# Design review: a minibinder for an IclR family transcriptional regulator

The target was an IclR family transcriptional regulator.

Target sequence: MDDAQTPTRRRTRSSEGSPSSDGDGAVTQASQAPQRTKGVDSARRALQILLQFTENTPELTVDNLLEDHDISVPSAYRYISLLREMDLIEEREKGRFVLSPQVLKLARAAEATFDYRAQAQPVLDRLTQRTGETALYLRRVNDSAVCLAIAESDHPISISFQPGNLMPLHGGAAAKILLSALSPAKLNQYLTRVGSTMTKAARQRLEEDLQQIRADGYAESAGEVDQGVWASAAGVHAKGALVGAITVVAPGYRLSEEHREEIADAVRAAAQELDAALAKR

Starting binder sequence: MSFKVEVKDMKKEGDIFHIYVRAEDEEGNPPEMTVYAKSSEDELSDEMKQEIMDKINLVLSAFQ

Here is the predicted structure of the unmutated complex.
Amino acid sequence: MDDAQTPTRRRTRSSEGSPSSDGDGAVTQASQAPQRTKGVDSARRALQILLQFTENTPELTVDNLLEDHDISVPSAYRYISLLREMDLIEEREKGRFVLSPQVLKLARAAEATFDYRAQAQPVLDRLTQRTGETALYLRRVNDSAVCLAIAESDHPISISFQPGNLMPLHGGAAAKILLSALSPAKLNQYLTRVGSTMTKAARQRLEEDLQQIRADGYAESAGEVDQGVWASAAGVHAKGALVGAITVVAPGYRLSEEHREEIADAVRAAAQELDAALAKR
Amino acid sequence: MSFKVEVKDMKKEGDIFHIYVRAEDEEGNPPEMTVYAKSSEDELSDEMKQEIMDKINLVLSAFQ
């Protein structure tokens, strides 16, 4: 990575703090820093700061930003100034910031394009009742997934994901379903970004699996990512397009071959049930 | 697969613990989730803490 000529040098000349110096000697950067758009480092940091607000952290201070991003005071205020100029954050008190109510408009726009939670939850509840296992509805967003609904098999403990949290895709059953809708160009871009950690054999197997999934709409995984977990997934479609995956995950040691077959049937049926529910919208 | 799981906050409302969790892998955007654990006790038992961790790891496996 060529950071000596651009960001590091400029920051050193203009800020009180030392910028992080050069990257890796002779090395692939965060291994092919891959996927970073060039020439927009300041914008990227401002967006990273914006994305730091969560339900659990609804306010940020300048000190939080200095610590979390390892940036100088002048840099932090520059990013804050941009976010305030765009009316994305507000200063509640000196040095304390919250999201602007304008962000709700963005959330509503996003919901208009992908919020099938109301239709998915009852389907997942029945799937969990039928299988005794945890069921999820996931949707792809670029190289990531978001969980839009979850049904738990253990009622004293349940998990909810915050809306909009993105999780990296890897090679499990649901991930294969979600990747199967990518165009050849986008799939190649994805595999280039993750392929440095993937053996040639694993890549070939993934590509073969995706071909079968495009025909069948169903996938399983057993130990491909986590040795103790078995997963079953099926694609959910609306208007001819993949809009998500229903998946069941379970500790593999609990599942006989017959139980896995029963879960597979239930997952396929649940996806068809959700397809039908979405067709009525 | 290894996520580093960090409890960010915990509140009890009635018999339900609201446990705010951040899971981070080496690659990037850490997911945040809320775990709800029902218990009449003032503190979570070690057994329930383990059950919570097992459930978190199982759910995270859906993305892998």

All structures and outcomes below were predicted by computation and have not been checked experimentally.

## 1. Met48 to Ile and Ala62 to Leu

Mutating Met48 to Ile and Ala62 to Leu, both in the binder's helix, greatly reduced predicted binding. Met48 had grazed target Ile157 and Ala62 had rested against target Leu136, but the variant could not be placed reliably. Leucine may have crowded its site, although either mutation could have been responsible. Neither was kept.

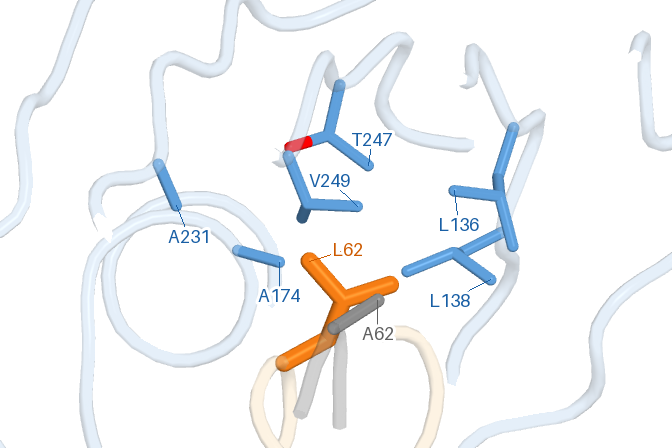
Ala62 to Leu near target Leu136, Leu138 and Val249, with the old side chain gray, the new one orange and target residues blue. Dashes in these pictures mark polar contacts in a single prediction; a bond that most other predictions lack is treated as absent in the text.

## 2. Met33 to Phe

Met33 to Phe, in the binder's third strand, left predicted binding essentially unchanged. Both hydrophobic side chains lay against target Ile159 and Phe161. Binder Phe3 and Asp25 gained contact with target Pro168, perhaps offsetting the loss of a backbone hydrogen bond between binder Glu32 and target Gln162. The parent sequence was retained.

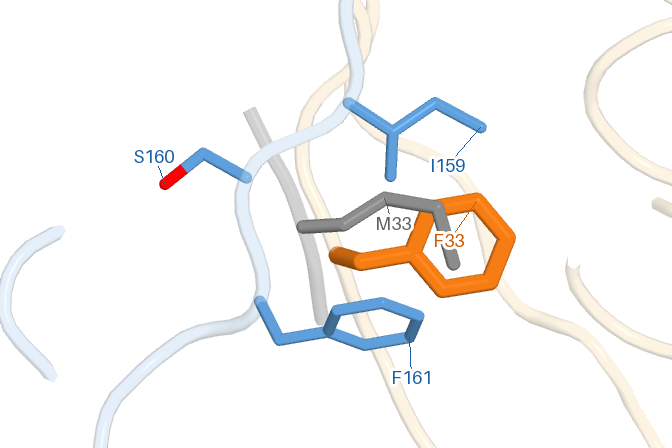
Met33 to Phe beside target Ile159, Ser160 and Phe161.

## 3. Ala62 to Val and Gln64 to Leu

At the binder's C-terminus, Ala62 to Val with Gln64 to Leu was computed to be about neutral. Valine kept the contact with target Leu136 and also reached Val249. Leu64 preserved the backbone hydrogen bond to target Gly171, but lost the one to Gly172 and the contact with Val225. These effects may have cancelled, and the pair was not adopted.

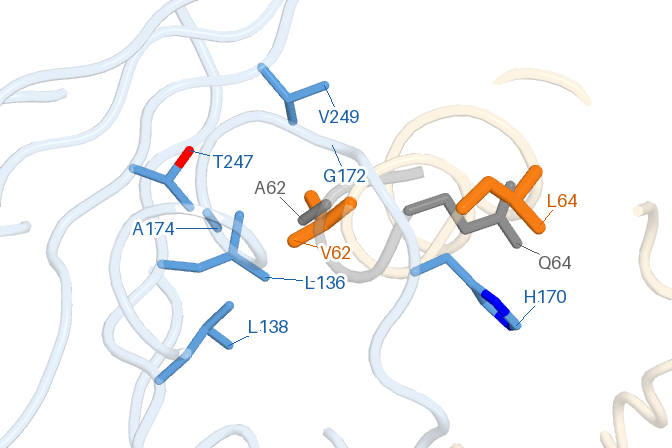
Ala62 to Val and Gln64 to Leu near target Leu136, Gly172 and Val249.

## 4. Lys55 to Tyr

Lys55 to Tyr, in the binder's helix, improved predicted binding. Lysine had hydrogen-bonded to target Thr134, formed a salt bridge with Glu152 and touched Ile159. Tyrosine hydrogen-bonded to both Thr134 and Glu152, and extended the packing to target His155, Ile157 and Ser158. Its ring probably covered this partly hydrophobic surface better while its hydroxyl satisfied the polar groups. This variant became the parent sequence.

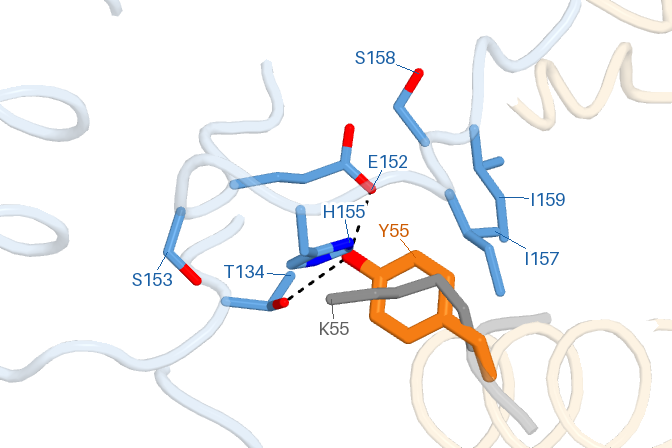
Lys55 to Tyr among target Thr134, Glu152, His155, Ile157 and Ile159.

## 5. Met33 to Phe with Tyr55 present

Met33 to Phe, repeated in the new parent sequence, was strongly disfavored by the calculation. Position 33 still met target Ile159 and Phe161, while binder Lys38 lost its packing against target Pro156. So small a difference does not readily explain the drop. Met33 stayed.

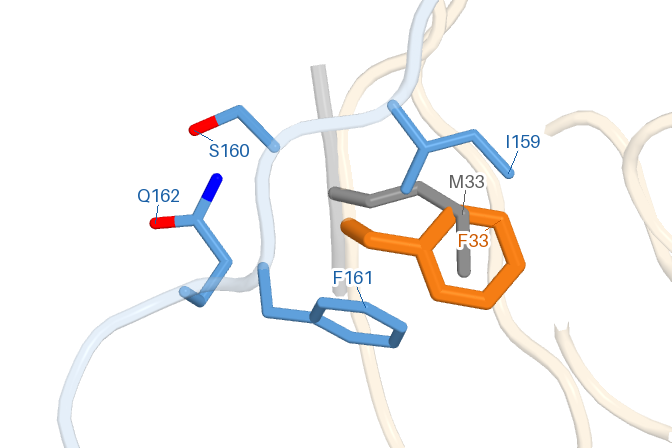
Met33 to Phe alongside target Ile159, Phe161 and Gln162.

## 6. Val35 to Leu

Val35 to Leu, in the third strand, was predicted to impair binding. Either residue touched target Ile159, but binder Met1, Lys38 and Tyr55 lost packing against target His170, Pro156 and Ile157, respectively. Replacing a compact, strand-favoring side chain with a longer one may have nudged the binder out of position. The mutation was dropped.

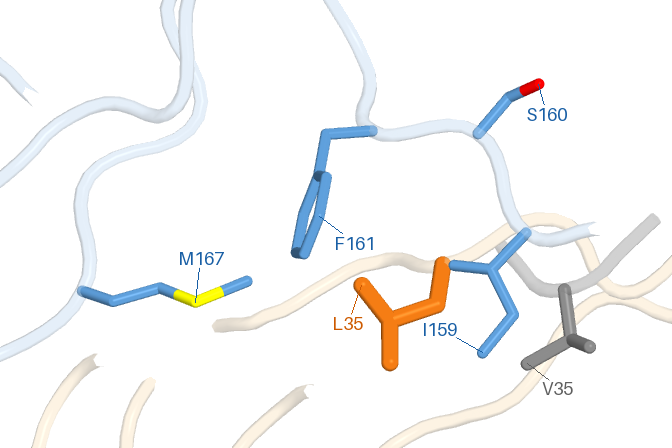
Val35 to Leu near target Ile159 and Phe161, with the old binder superimposed on the new pose.

## 7. Asp25 to Asn and Tyr55 to Phe

Combining Asp25 to Asn, in the second strand, with Tyr55 to Phe sharply reduced predicted binding. Asp25 had touched target Pro168, and Tyr55 had hydrogen-bonded to target Thr134 and Glu152; the variant gave no dependable arrangement. Removal of the tyrosine hydroxyl was a plausible cause, but was not tested alone. Both mutations were discarded.

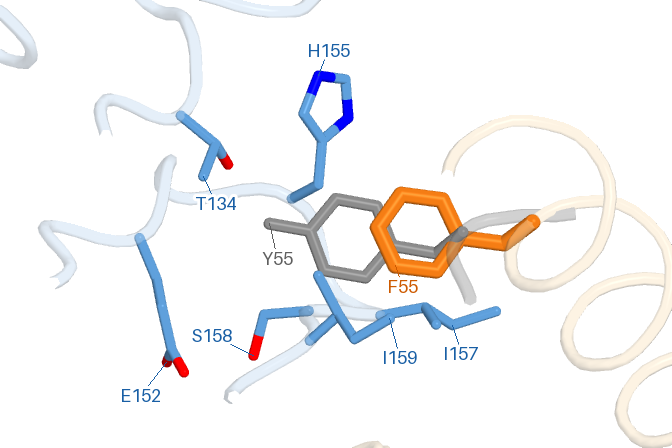
Tyr55 to Phe near target Thr134, Glu152 and Ile157.

## 8. Met33 to Phe and Met48 to Phe

Met33 to Phe together with Met48 to Phe was computed to be favorable. The rings kept the methionines' target partners: Ile159 and Phe161 for position 33, and Pro156 and Ile157 for position 48. Binder Glu32 lost its backbone hydrogen bond to target Gln162.

Because Phe33 alone had been unfavorable in this same parent sequence, Phe48 made the difference, at least alongside Phe33. Its rigid ring may have fitted the hydrophobic patch more snugly. Both mutations were carried forward.

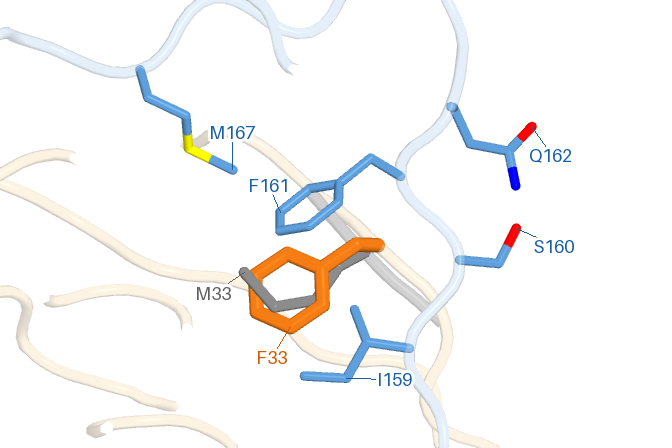
Met33 to Phe with target Ile159, Phe161 and Met167.

## 9. Tyr36 to Thr

Changing Tyr36 to Thr in the third strand was predicted to impair binding severely. The backbone hydrogen bond to target Ser158 survived, and threonine added a hydrogen bond to target Glu152. However, tyrosine's packing against target Ser160 disappeared, as did that of binder Gln64 against target His170. The new bond apparently could not replace what tyrosine supplied, and Tyr36 remained.

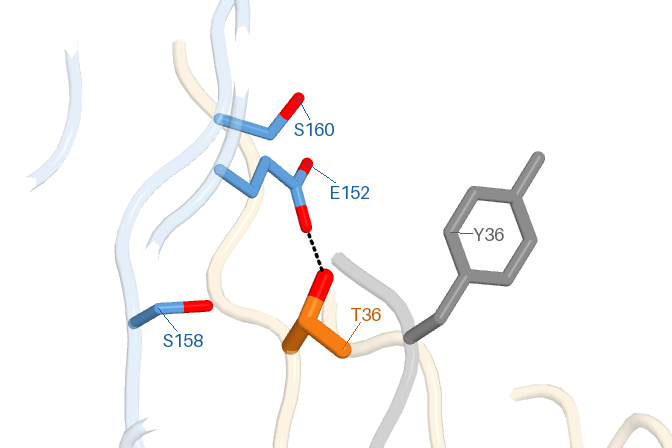
Tyr36 to Thr beside target Glu152, Ser158 and Ser160.

## 10. Lys38 to Leu

Lys38 to Leu, further along that strand, was computed to be highly unfavorable. Lysine had leaned on target Pro156 and shared a backbone hydrogen bond with it, whereas the variant's position was uncertain. Leucine could in principle make the same bond, so its branched, uncharged side chain may have suited the site poorly. The parent sequence stood.

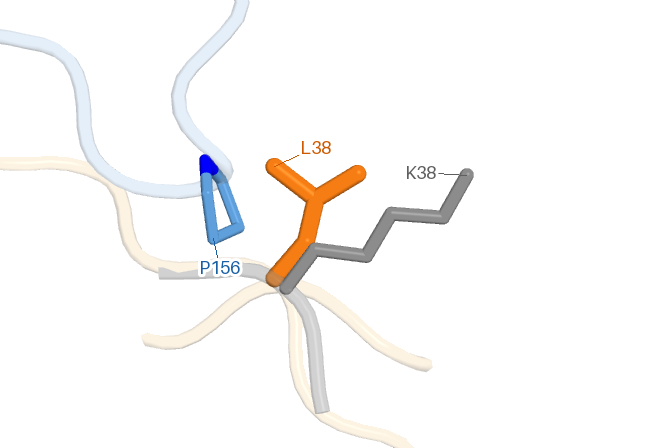
Lys38 to Leu next to target Pro156.

## 11. Met1 to Tyr and Thr34 to Tyr

With Met1 to Tyr at the N-terminus and Thr34 to Tyr in the third strand, predicted binding was greatly reduced. Met1 had brushed target His170, while Tyr1 found no lasting partner. Tyr34 kept the backbone hydrogen bond to target Ser160 and reached Gln162, but the binder as a whole sat differently. The shift could not be assigned to either mutation, and neither was retained.

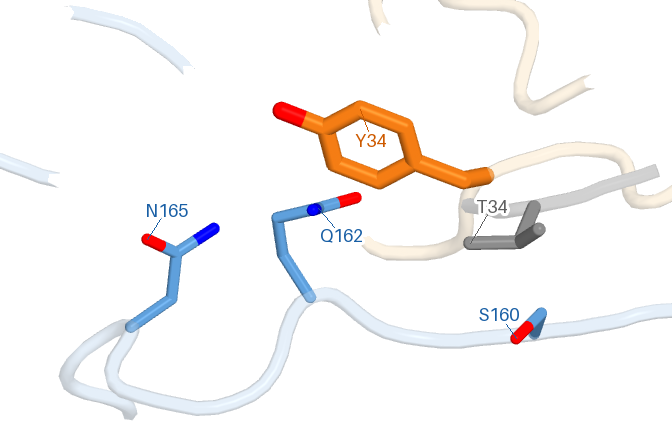
Thr34 to Tyr near target Ser160, Gln162 and Asn165, with the old binder overlaid on the new pose.

## 12. Tyr36 to Phe

Tyr36 to Phe was heavily disfavored by the calculation. Tyrosine had paired with the backbone of target Ser158 and lain against Ser160, but phenylalanine yielded no trustworthy complex. Together with the threonine variant, this suggested that both ring and hydroxyl mattered, although the contacts showed no role for the hydroxyl. Tyr36 was again retained.

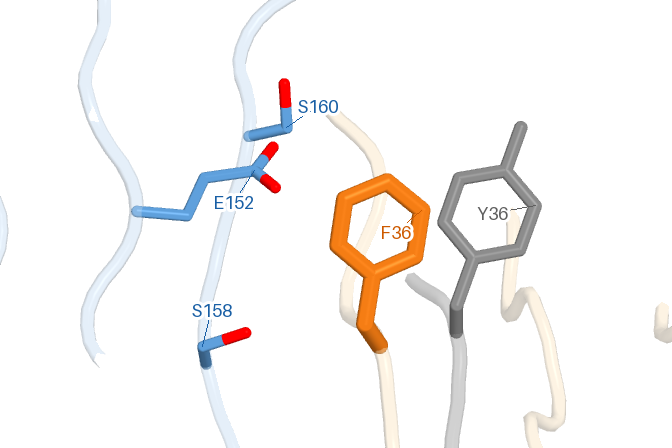
Tyr36 to Phe beside target Glu152, Ser158 and Ser160.

## 13. Pro31 to Ile

Pro31 to Ile, early in the third strand, was predicted to improve binding. Isoleucine kept proline's contacts with target Asn165 and Met167 and added Phe161. Binder Asp25 switched from target Pro168 to Met167, binder Asn29 replaced Phe3 against Pro168, and binder Phe63 lost a backbone hydrogen bond to target His170. A larger hydrophobic residue better suited to a strand probably outweighed the losses. The mutation entered the parent sequence.

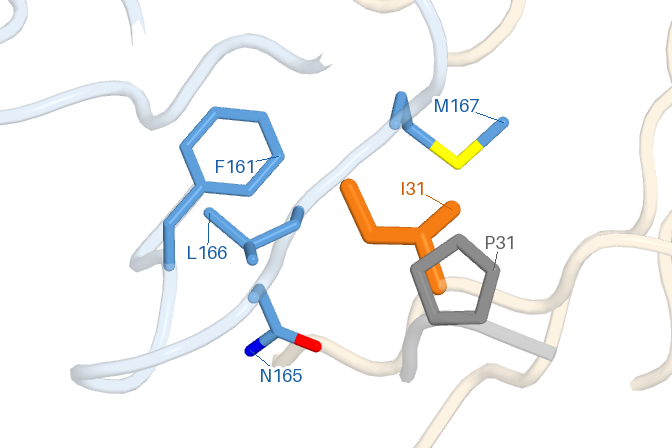
Pro31 to Ile among target Phe161, Asn165 and Met167.

## 14. Lys8 to Leu

After Lys8 to Leu, in the first strand, predicted binding was about the same. Neither side chain touched the target consistently, which probably explained the indifference. Lys8 was kept.

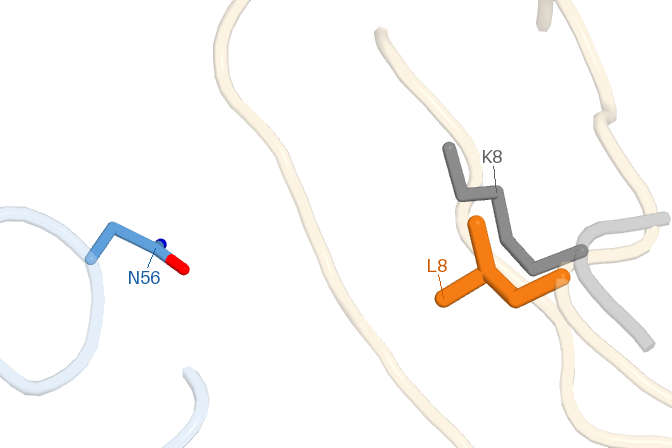
Lys8 to Leu, shown with target Asn56.

## The final design and what the target favors

The best design was variant 13, carrying Pro31 to Ile, Met33 to Phe, Met48 to Phe and Lys55 to Tyr. Its interface was modelled with confidence, and its predicted binding was greatly improved over the start.

Final binder sequence: MSFKVEVKDMKKEGDIFHIYVRAEDEEGNPIEFTVYAKSSEDELSDEFKQEIMDYINLVLSAFQ

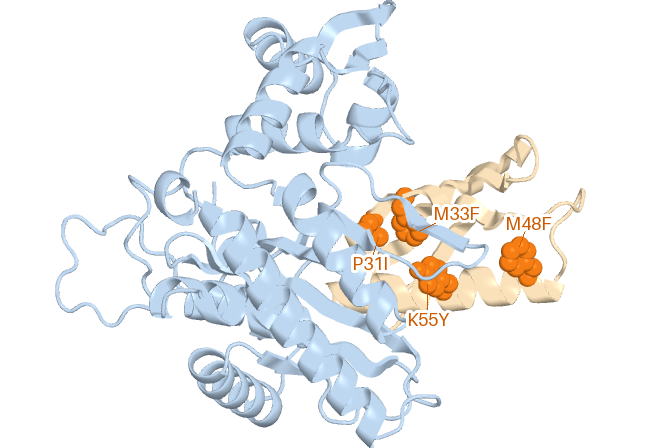
The final complex, with the target pale blue, the binder pale orange and side chains that differ from the start as orange spheres.

The predictions favored a binder strand running along the target backbone, with Thr34, Tyr36 and Lys38 hydrogen-bonded to target Ser160, Ser158 and Pro156, respectively. Along it, they preferred hydrophobic isoleucine at 31, compact valine at 35, tyrosine at 36 and lysine at 38. Phenylalanine at 33 was part of a gain only when paired with Phe48.

On the binder's helix, they favored that aromatic ring at 48 against target Pro156 and Ile157, and tyrosine at 55 to combine packing with hydrogen bonds. Binder Leu58, Val59 and Phe63 covered further hydrophobic surface but were never varied, while position 62 accommodated a small side chain.

The predictions argued against leucine at 35 or 38, and against threonine or phenylalanine at 36. Ile48 with Leu62, Asn25 with Phe55, and Tyr1 with Tyr34 were also strongly disfavored, though tested only as pairs.